Designing a minibinder for a CMD domain protein

An arginine stands out on one helix of the target, a CMD domain protein of the Avi_7170 family from Alcaligenaceae. Its long side chain offers a binder both a hydrocarbon stem and a positively charged tip. Around it lie other helical residues and several loops.

Target sequence: MDSVNAPPGADLIDSVVGLTPGTALYATRHGREKVAKATQRSYELFFDAAAGQPAIEERLLVAYYACVLSQAPGLARHYRDALAQNNADAGLVGCVERNQPERMPSARLKALLAFTRKLIEKPVEGDQAAVHALQAAGVSTPDIVALAQLIAFLSYQIRLAAGLQAMKALESQP

Starting binder, 65 residues: MTEAEKLLLKQLVIVAYEAVPDEKQAIRFLIALAKYYKKKYGIDFDEKELKKQLKKLFKEEDEED

Computed backbone of the complex, before any changes:
């Protein structure tokens, strides 16, 4: 079962950052090969279209929003492309892209994006109000847990890509 | 540092430790990531504290044989 929009035989982080075999930075990252493989496997699991909840379109919208909020353009492009390949509603994608979660057509989508923003931008503040908003919008407790786990993974993914990209940029400076 | 910045610092240290196998290179990763957060979000992490916490994780790894 293929991950959504995964490049053939490729690691997503390598692809987004532009790490190629035979380069020093590629060797640095893949010196932690078990971690690199586990990271790719986690990505594949979180975006397995056959997995239950939340629905794949919702997971991809959350991922894209997390990347937009974090100013992570390589991963943002990846998730936007994944949304397009999954025939996501262009209006929903546009709302995420413009950081306009209040214009989402449903209370569920508004609550999902508000929760994403809360966890990405203010992770230490109490999230009780954001959880209550999800519950009020009819999001089940298992789905709230799944969403929190997804956002935690996305936060790790974004930071990993940012650090590798920053190291890559330093290698190209005189 | 605020409590939010302390949590983020710990999360950055963990990412660096997991991403890079060599302590020297992991420190370079962590400092580069901290500079990224300064540029994008205006957050100044204490580099001494970052290095201290990262070195602690590598010390614990060495003890796991």
């Amino acid at each position: 079962m293929d991950s959504v929009n995964a490049p053939p035989g490729a690691d997503l982080i390598d692809s987004v950052v532009g790490l190629t075999p035979g380069t020093a930075l590629y060797a640095t990252r893949h010196g932690r090969e078990k971690v690199a493989k586990a990271t790719q496997r986690s990505y594949e699991l979180f975006f397995d279209a056959a997995a239950g909840q939340p629905a794949i379109e919702e997971r991809l919208l959350v991922a894209y929003y997390a990347c937009v909020l974090s100013q992570a353009p390589g991963l943002a492009r990846h998730y936007r492309d994944a949304l397009a390949q999954n025939n996501a509603d262009a209006g929903l994608v546009g709302c995420v892209e413009r950081n306009q979660p209040e214009r989402m057509p449903s209370a569920r989508l508004k609550a999902l994006l508000a929760f994403t923003r809360k966890l990405i931008e203010k992770p230490v503040e109490g999230d009780q109000a954001a959880v209550h908003a999800l519950q009020a919008a009819g999001v089940s407790t298992p789905d709230i847990v799944a969403l929190a786990q997804l956002i935690a993974f996305l936060s790790y993914q974004i930071r990993l890509a940012a650090g590798l990209q920053a190291m890559k940029a330093l290698e190209s400076q005189p | 540092m605020t409590e939010a910045e302390k949590l983020l610092l710990k999360q950055l240290v963990i990412v660096a430790y997991e991403a890079v196998p060599d302590e020297k290179q992991a420190i370079r990763f962590l400092i580069a990531l901290a500079k990224y957060y300064k540029k994008k979000y205006g957050i100044d992490f204490d580099e001494k504290e970052l290095k201290k916490q990262l070195k602690k994780l590598f010390k614990e790894e060495d003890e796991e044989d």

All structures and binding outcomes here come from computation, not experiment.

The arginine is the target's Arg159, and the binder's first two helices both reach it. Each design is compared with the baseline, the best design so far, which is initially the starting binder. Changes always refer to the binder.

What does Y17Q, in the first helix, do to binding?

Prediction: The modelled interface improves. Tyr17 rests against the target's Arg32 and hydrogen-bonds to it through the backbone, and glutamine keeps only that bond. Elsewhere, the second helix gains contact with the target's Met167 and Leu170, while binder Glu61 loses its salt bridge to Arg32. The binder may be settling differently without the ring. Y17Q enters the baseline.

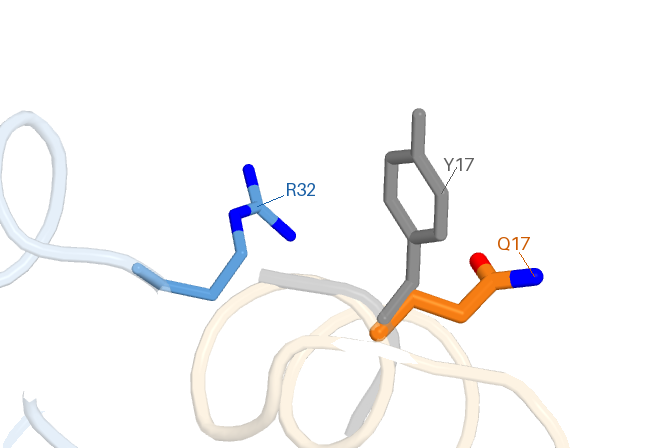
Y17Q beside the target's Arg32, with the old side chain in gray, the new one in orange and target residues in blue. Dashes in these pictures mark polar contacts in a single prediction; the text counts only contacts that most of the models share.

What happens with A4D, near the start of the first helix?

Prediction: This change is predicted to strengthen binding. Ala4 has no consistent partner in the baseline, whereas aspartate meets the target's Lys122 and Val124 and hydrogen-bonds to the Val124 backbone. Fastening the helix to this loop plausibly outweighs the nearby negative charge of the target's Glu125. The salt bridge from binder Glu61 also returns. A4D is kept.

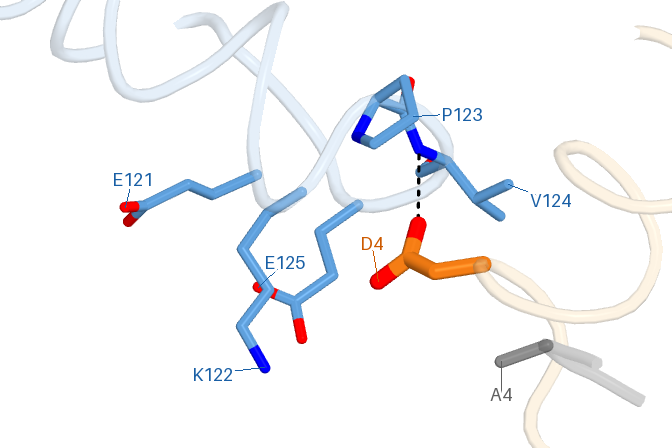
A4D with the target's loop from Glu121 to Glu125.

How does Y36V, in the second helix, fare?

Prediction: The modelled interface improves. Tyr36 hydrogen-bonds to the backbone of the target's Ser70 and Gln71 and leans on Ala162, while valine only grazes Ala166. The contacts do not explain the gain, though the bulky ring may be awkward to fit here. Y36V is carried forward.

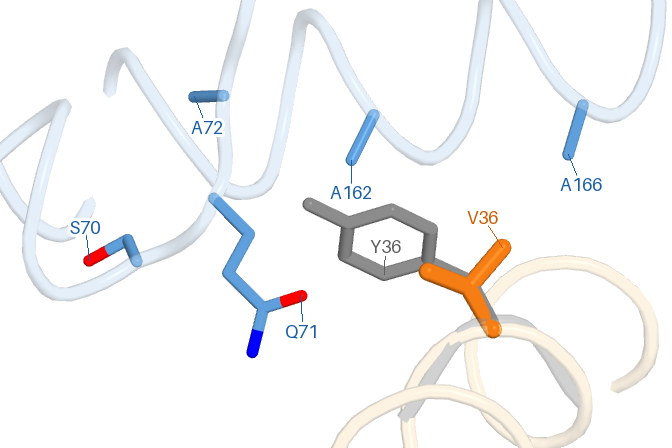
Y36V near the target's Ser70, Gln71, Ala162 and Ala166.

What follows from combining L8V, V15D, F29Q and V36L across the first two helices?

Prediction: Binding is predicted to weaken sharply, and the binder cannot be placed reliably. In the baseline, Leu8 and Val36 hardly reach the target, but Val15 lies against its Tyr156, Arg159 and Leu160, and Phe29 covers its Leu160, Gly163, Leu164 and Met167. Polar groups in this largely hydrophobic area are a likely cost, although no single change can be blamed. The baseline stands.

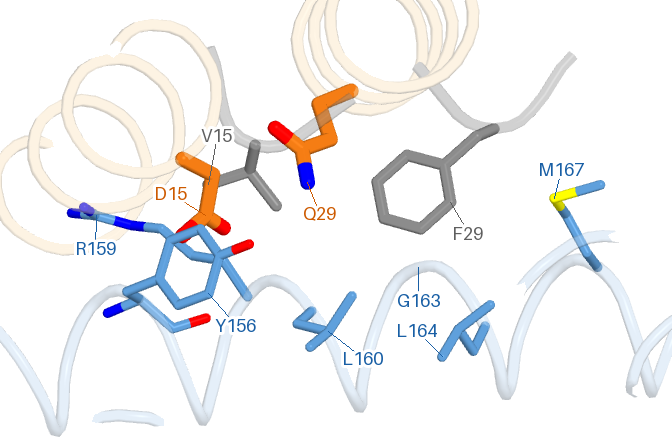
V15D and F29Q laid onto the baseline's pose, near the target's Tyr156, Arg159, Leu160, Leu164 and Met167.

What is the effect of V20M, in the loop after the first helix?

Prediction: The modelled interface holds about level. Val20 touches the target's Thr28 and makes a backbone hydrogen bond to its Arg32. The longer methionine gives these up and reaches the target's Met167, while binder Glu18 switches its hydrogen bond from Tyr156 to Arg32. This looks like an even trade, and the baseline keeps valine.

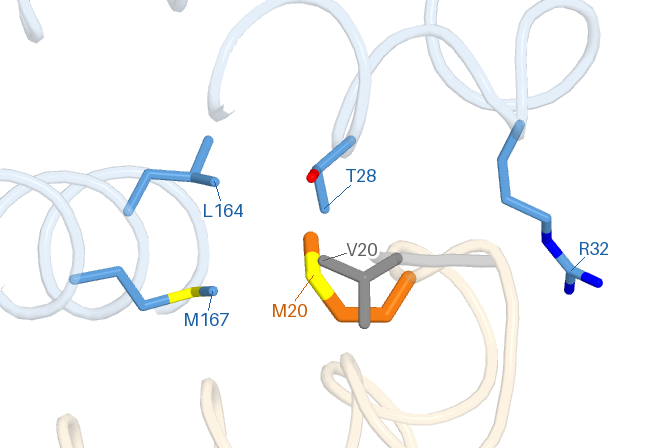
V20M among the target's Thr28, Arg32, Leu164 and Met167.

What about E3M, L8M, F29A and E61M, spread over all three helices?

Prediction: The modelled interface deteriorates severely, leaving no trustworthy binding position. In the baseline, Glu3 touches the target's Val124, Leu8 skims its Arg159, and Glu61 pairs with its Arg32. Methionine cannot make that salt bridge, and alanine is too short to replace the Phe29 ring. Losing the ring is a plausible cause, but is not tested alone. The design is dropped.

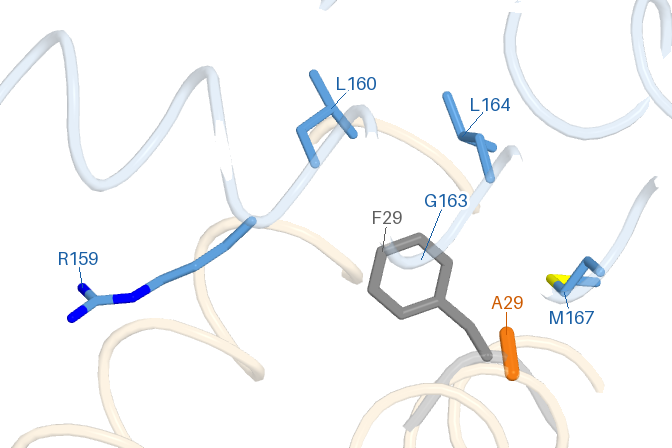
F29A laid onto the baseline's pose, beside the target's Leu160, Gly163, Leu164 and Met167.

How does binding respond to E3F, D4S, E18Q and P21E, in the first helix and the following loop?

Prediction: Modelled binding stays about the same. Phe3 loses the glutamate's hold on the target's Val124, and Ser4 only brushes it, without the aspartate's hydrogen bond. Gln18 exchanges a hydrogen bond to the target's Tyr156 for a backbone bond to its Arg32. Glu21 keeps the proline's contacts with the target's Gly31 and Arg32, but not Thr28. Asp4 thus seems dispensable in this combination, perhaps because other changes compensate. None is kept.

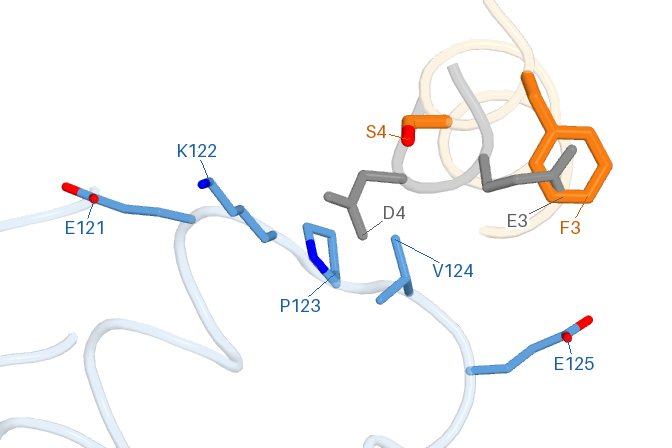
D4S and E3F with the target's loop from Glu121 to Glu125.

What does L33H do in the second helix?

Prediction: No clear shift in binding is predicted. Like leucine, histidine sits against the target's Arg159, Ala162 and Gly163, and it adds a hydrogen bond to the Arg159 backbone. Binder Phe29, however, loses touch with the target's Leu160. The new bond may only repay the cost of enclosing a polar ring. Leu33 stays.

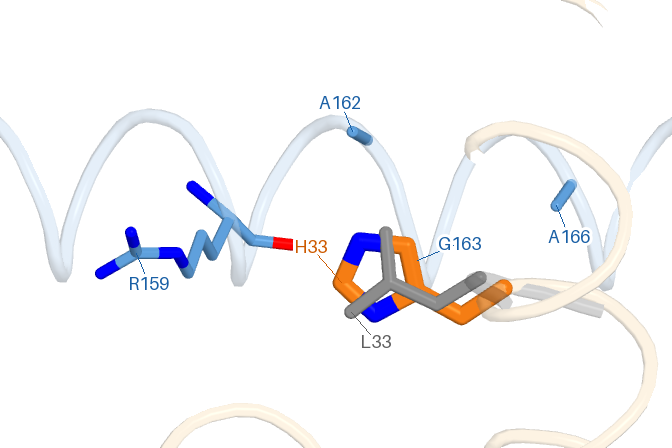
L33H facing the target's Arg159, Ala162, Gly163 and Ala166.

How does Q11D, in the first helix, compare with the baseline?

Prediction: The modelled interface is essentially as good as before. Gln11 lies along the target's Arg159 and hydrogen-bonds to it, and aspartate substitutes a salt bridge. Charged groups must shed water to pair, which may explain why this brings no advantage. The change is not adopted.

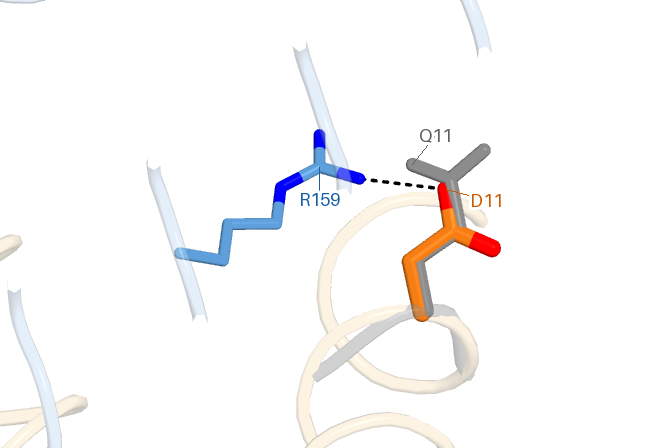
Q11D beside the target's Arg159.

What comes of A32I, in the second helix?

Prediction: Predicted binding hardly moves. Binder Ala32 touches the target's Ala166, and isoleucine extends to Met167 and Leu170 as well. Meanwhile, binder Val20 loses its backbone bond to the target's Arg32, and binder Gln25 leaves the target's Thr28. The extra hydrophobic contact may be offset by these losses, and alanine remains.

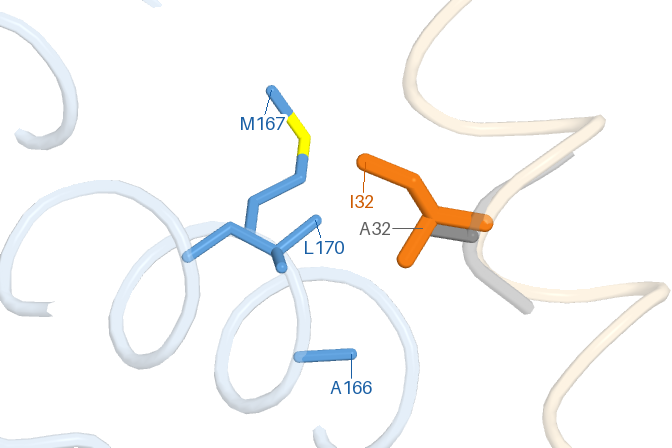
A32I with the target's Ala166, Met167 and Leu170.

What is the outcome of F29M, also in the second helix?

Prediction: The modelled interface neither improves nor deteriorates appreciably. Methionine retains the phenylalanine's contacts with the target's Gly163, Leu164 and Met167, though not Leu160. This suggests that a large hydrophobic side chain can serve here without being aromatic. The baseline keeps Phe29.

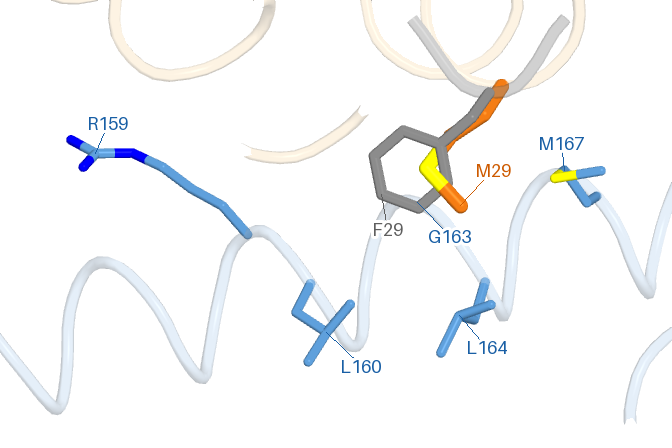
F29M over the target's Leu160, Gly163, Leu164 and Met167.

What happens when Q11N and A19V in the first helix join V20M in the loop and Y41F in the second helix?

Prediction: Together they are predicted to strengthen binding. Val19 rests against the target's Tyr156 and Leu160, where alanine made only glancing contact with the site. Met20 adds the target's Met167, this time keeping Thr28 and the backbone bond to Arg32. Phe41 trades the tyrosine's hydrogen bond to the target's Ser70 backbone for close contact with Ser70 and Gln71, and Asn11 gives up the glutamine's bond to the target's Arg159.

Better hydrophobic fit may be responsible, but the credit belongs to the set, and V20M alone made no clear difference. All four changes enter the baseline.

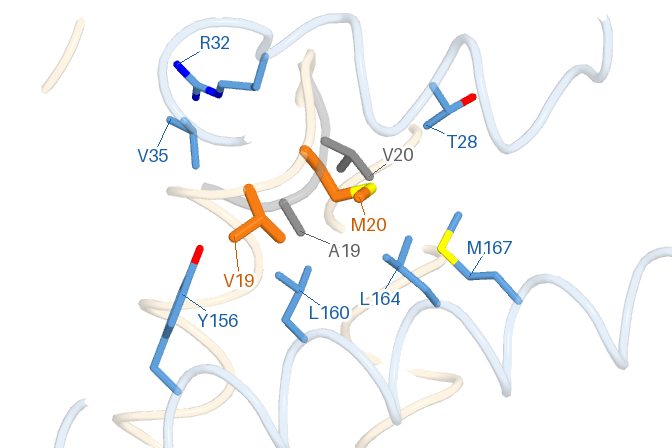
V20M and A19V near the target's Thr28, Arg32, Tyr156, Leu160 and Met167.

What does Q25D do, early in the second helix?

Prediction: Binding is predicted to remain much as it is. Glutamine and aspartate both touch the target's Thr28, and the added charge finds no partner, so the position appears tolerant. Gln25 stays.

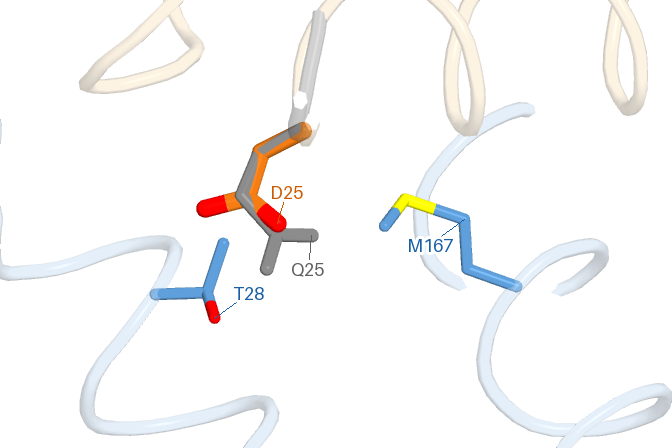
Q25D near the target's Thr28 and Met167.

How do E3N, D4G and L8M in the first helix fare with M20F in the loop?

Prediction: The modelled interface deteriorates greatly. Asn3 and Gly4 only graze the target's Val124, losing Glu3's contact and Asp4's hydrogen bond and wider hold on that loop. Met8, like leucine, scarcely reaches the target's Arg159. Phe20 keeps the methionine's contacts and adds the target's Leu164, which binder Phe29 loses. Crowding between the rings or a helix loosened by glycine could contribute, but these cannot be separated. The baseline is retained.

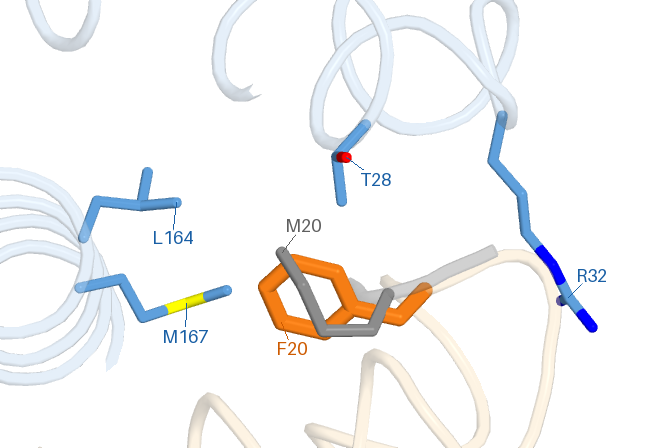
M20F among the target's Thr28, Arg32, Leu164 and Met167.

What results from D4Q and V19F in the first helix, with L33D and F41H in the second?

Prediction: A large weakening of binding is predicted, with no dependable placement on the target. In the baseline, Asp4 holds the target's loop at Val124, and Phe41 meets its Ser70 and Gln71. Phenylalanine may be too big for Val19's place by the target's Tyr156 and Leu160, and aspartate may bury a charge where Leu33 covers its Ala162 and Gly163. Neither explanation is isolated, and the design is set aside.

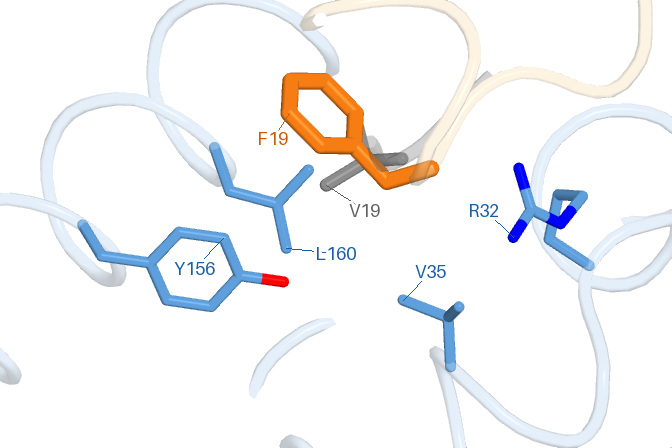
V19F with the target's Arg32, Val35, Tyr156 and Leu160.

How does L7V, in the first helix, affect binding?

Prediction: The modelled interface is about equally good. Leu7 touches the target's Pro123 and Val124, while the shorter valine reaches only Val124. The proline contact seems to add little. The baseline keeps leucine.

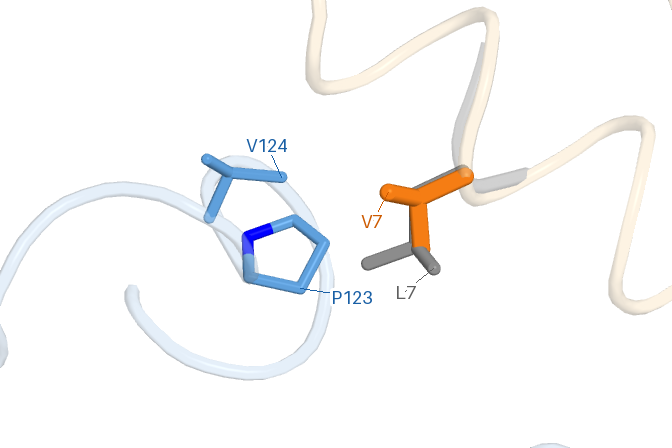
L7V beside the target's Pro123 and Val124.

What does V15D do on its own in the first helix?

Prediction: Little difference in binding is predicted. Val15 lies against the target's Tyr156 and Arg159, and aspartate replaces these contacts with a salt bridge to the arginine, which plausibly compensates. That adds suspicion to F29Q in the earlier combination containing V15D, although the baseline has since changed. Val15 stays.

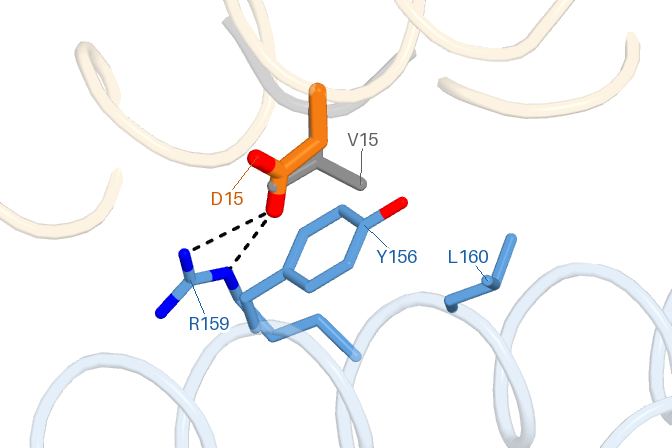
V15D near the target's Tyr156, Arg159 and Leu160.

What follows from Q17A, E18A and V19A in the first helix, with F29Y in the second?

Prediction: These changes are predicted to weaken binding. Ala17 and Ala18 preserve the backbone bonds to the target's Arg32, which need no particular side chain. Ala19 loses the valine's snug fit against the target's Tyr156 and Leu160. Tyr29 hydrogen-bonds to the backbone of the target's Arg159 and Leu160, but gives up the phenylalanine's hydrophobic contact with Leu160 and Leu164. Poorer coverage at either position could explain the decline. The baseline stands.

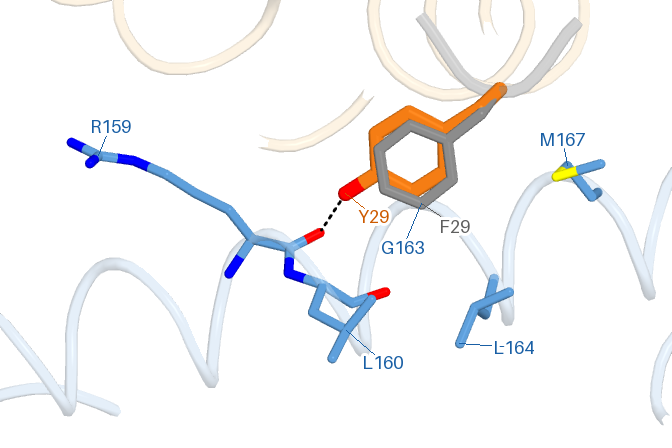
F29Y with the target's Arg159, Leu160, Gly163, Leu164 and Met167.

The best design overall carries A4D, Q11N, Y17Q, A19V, V20M, Y36V and Y41F. It is predicted to bind far better than the starting binder, and its interface is modelled with confidence.

Final binder: MTEDEKLLLKNLVIVAQEVMPDEKQAIRFLIALAKVYKKKFGIDFDEKELKKQLKKLFKEEDEED

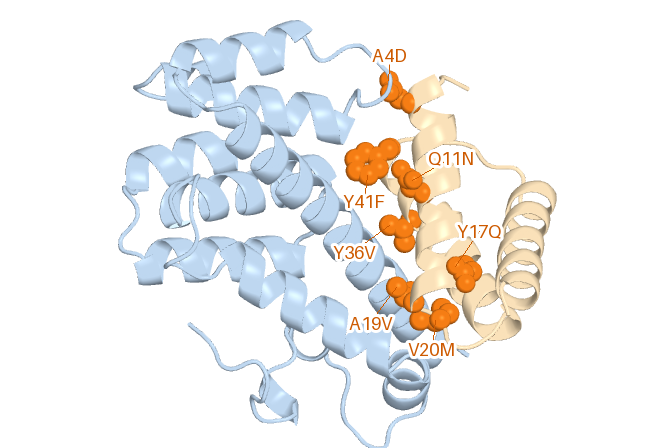
The whole final complex, with the target in pale blue, the binder in pale orange and side chains that differ from the start as orange spheres.

The predictions favor a binder that covers the target's helix from Tyr156 to Met167 with hydrophobic side chains. Binder position 29 appears to need a large nonpolar residue, phenylalanine or methionine, while position 33 accepts leucine or histidine. Valine at 19, methionine at 20 and phenylalanine at 41 are favored as part of a set.

Around this core, the predictions favor aspartate over alanine at binder position 4, beside the target's Val124 loop, and glutamine at 17 and valine at 36 over tyrosine. The target's Arg32 is held by the binder's backbone and Glu61. Salt bridges to its Arg159 from binder positions 11 or 15 are tolerated but bring no predicted gain. The choices to avoid are small or polar residues at binder position 29 and, more tentatively, glycine at 4, phenylalanine at 19 or 20 and aspartate at 33, all of which appear only in combinations predicted to weaken binding.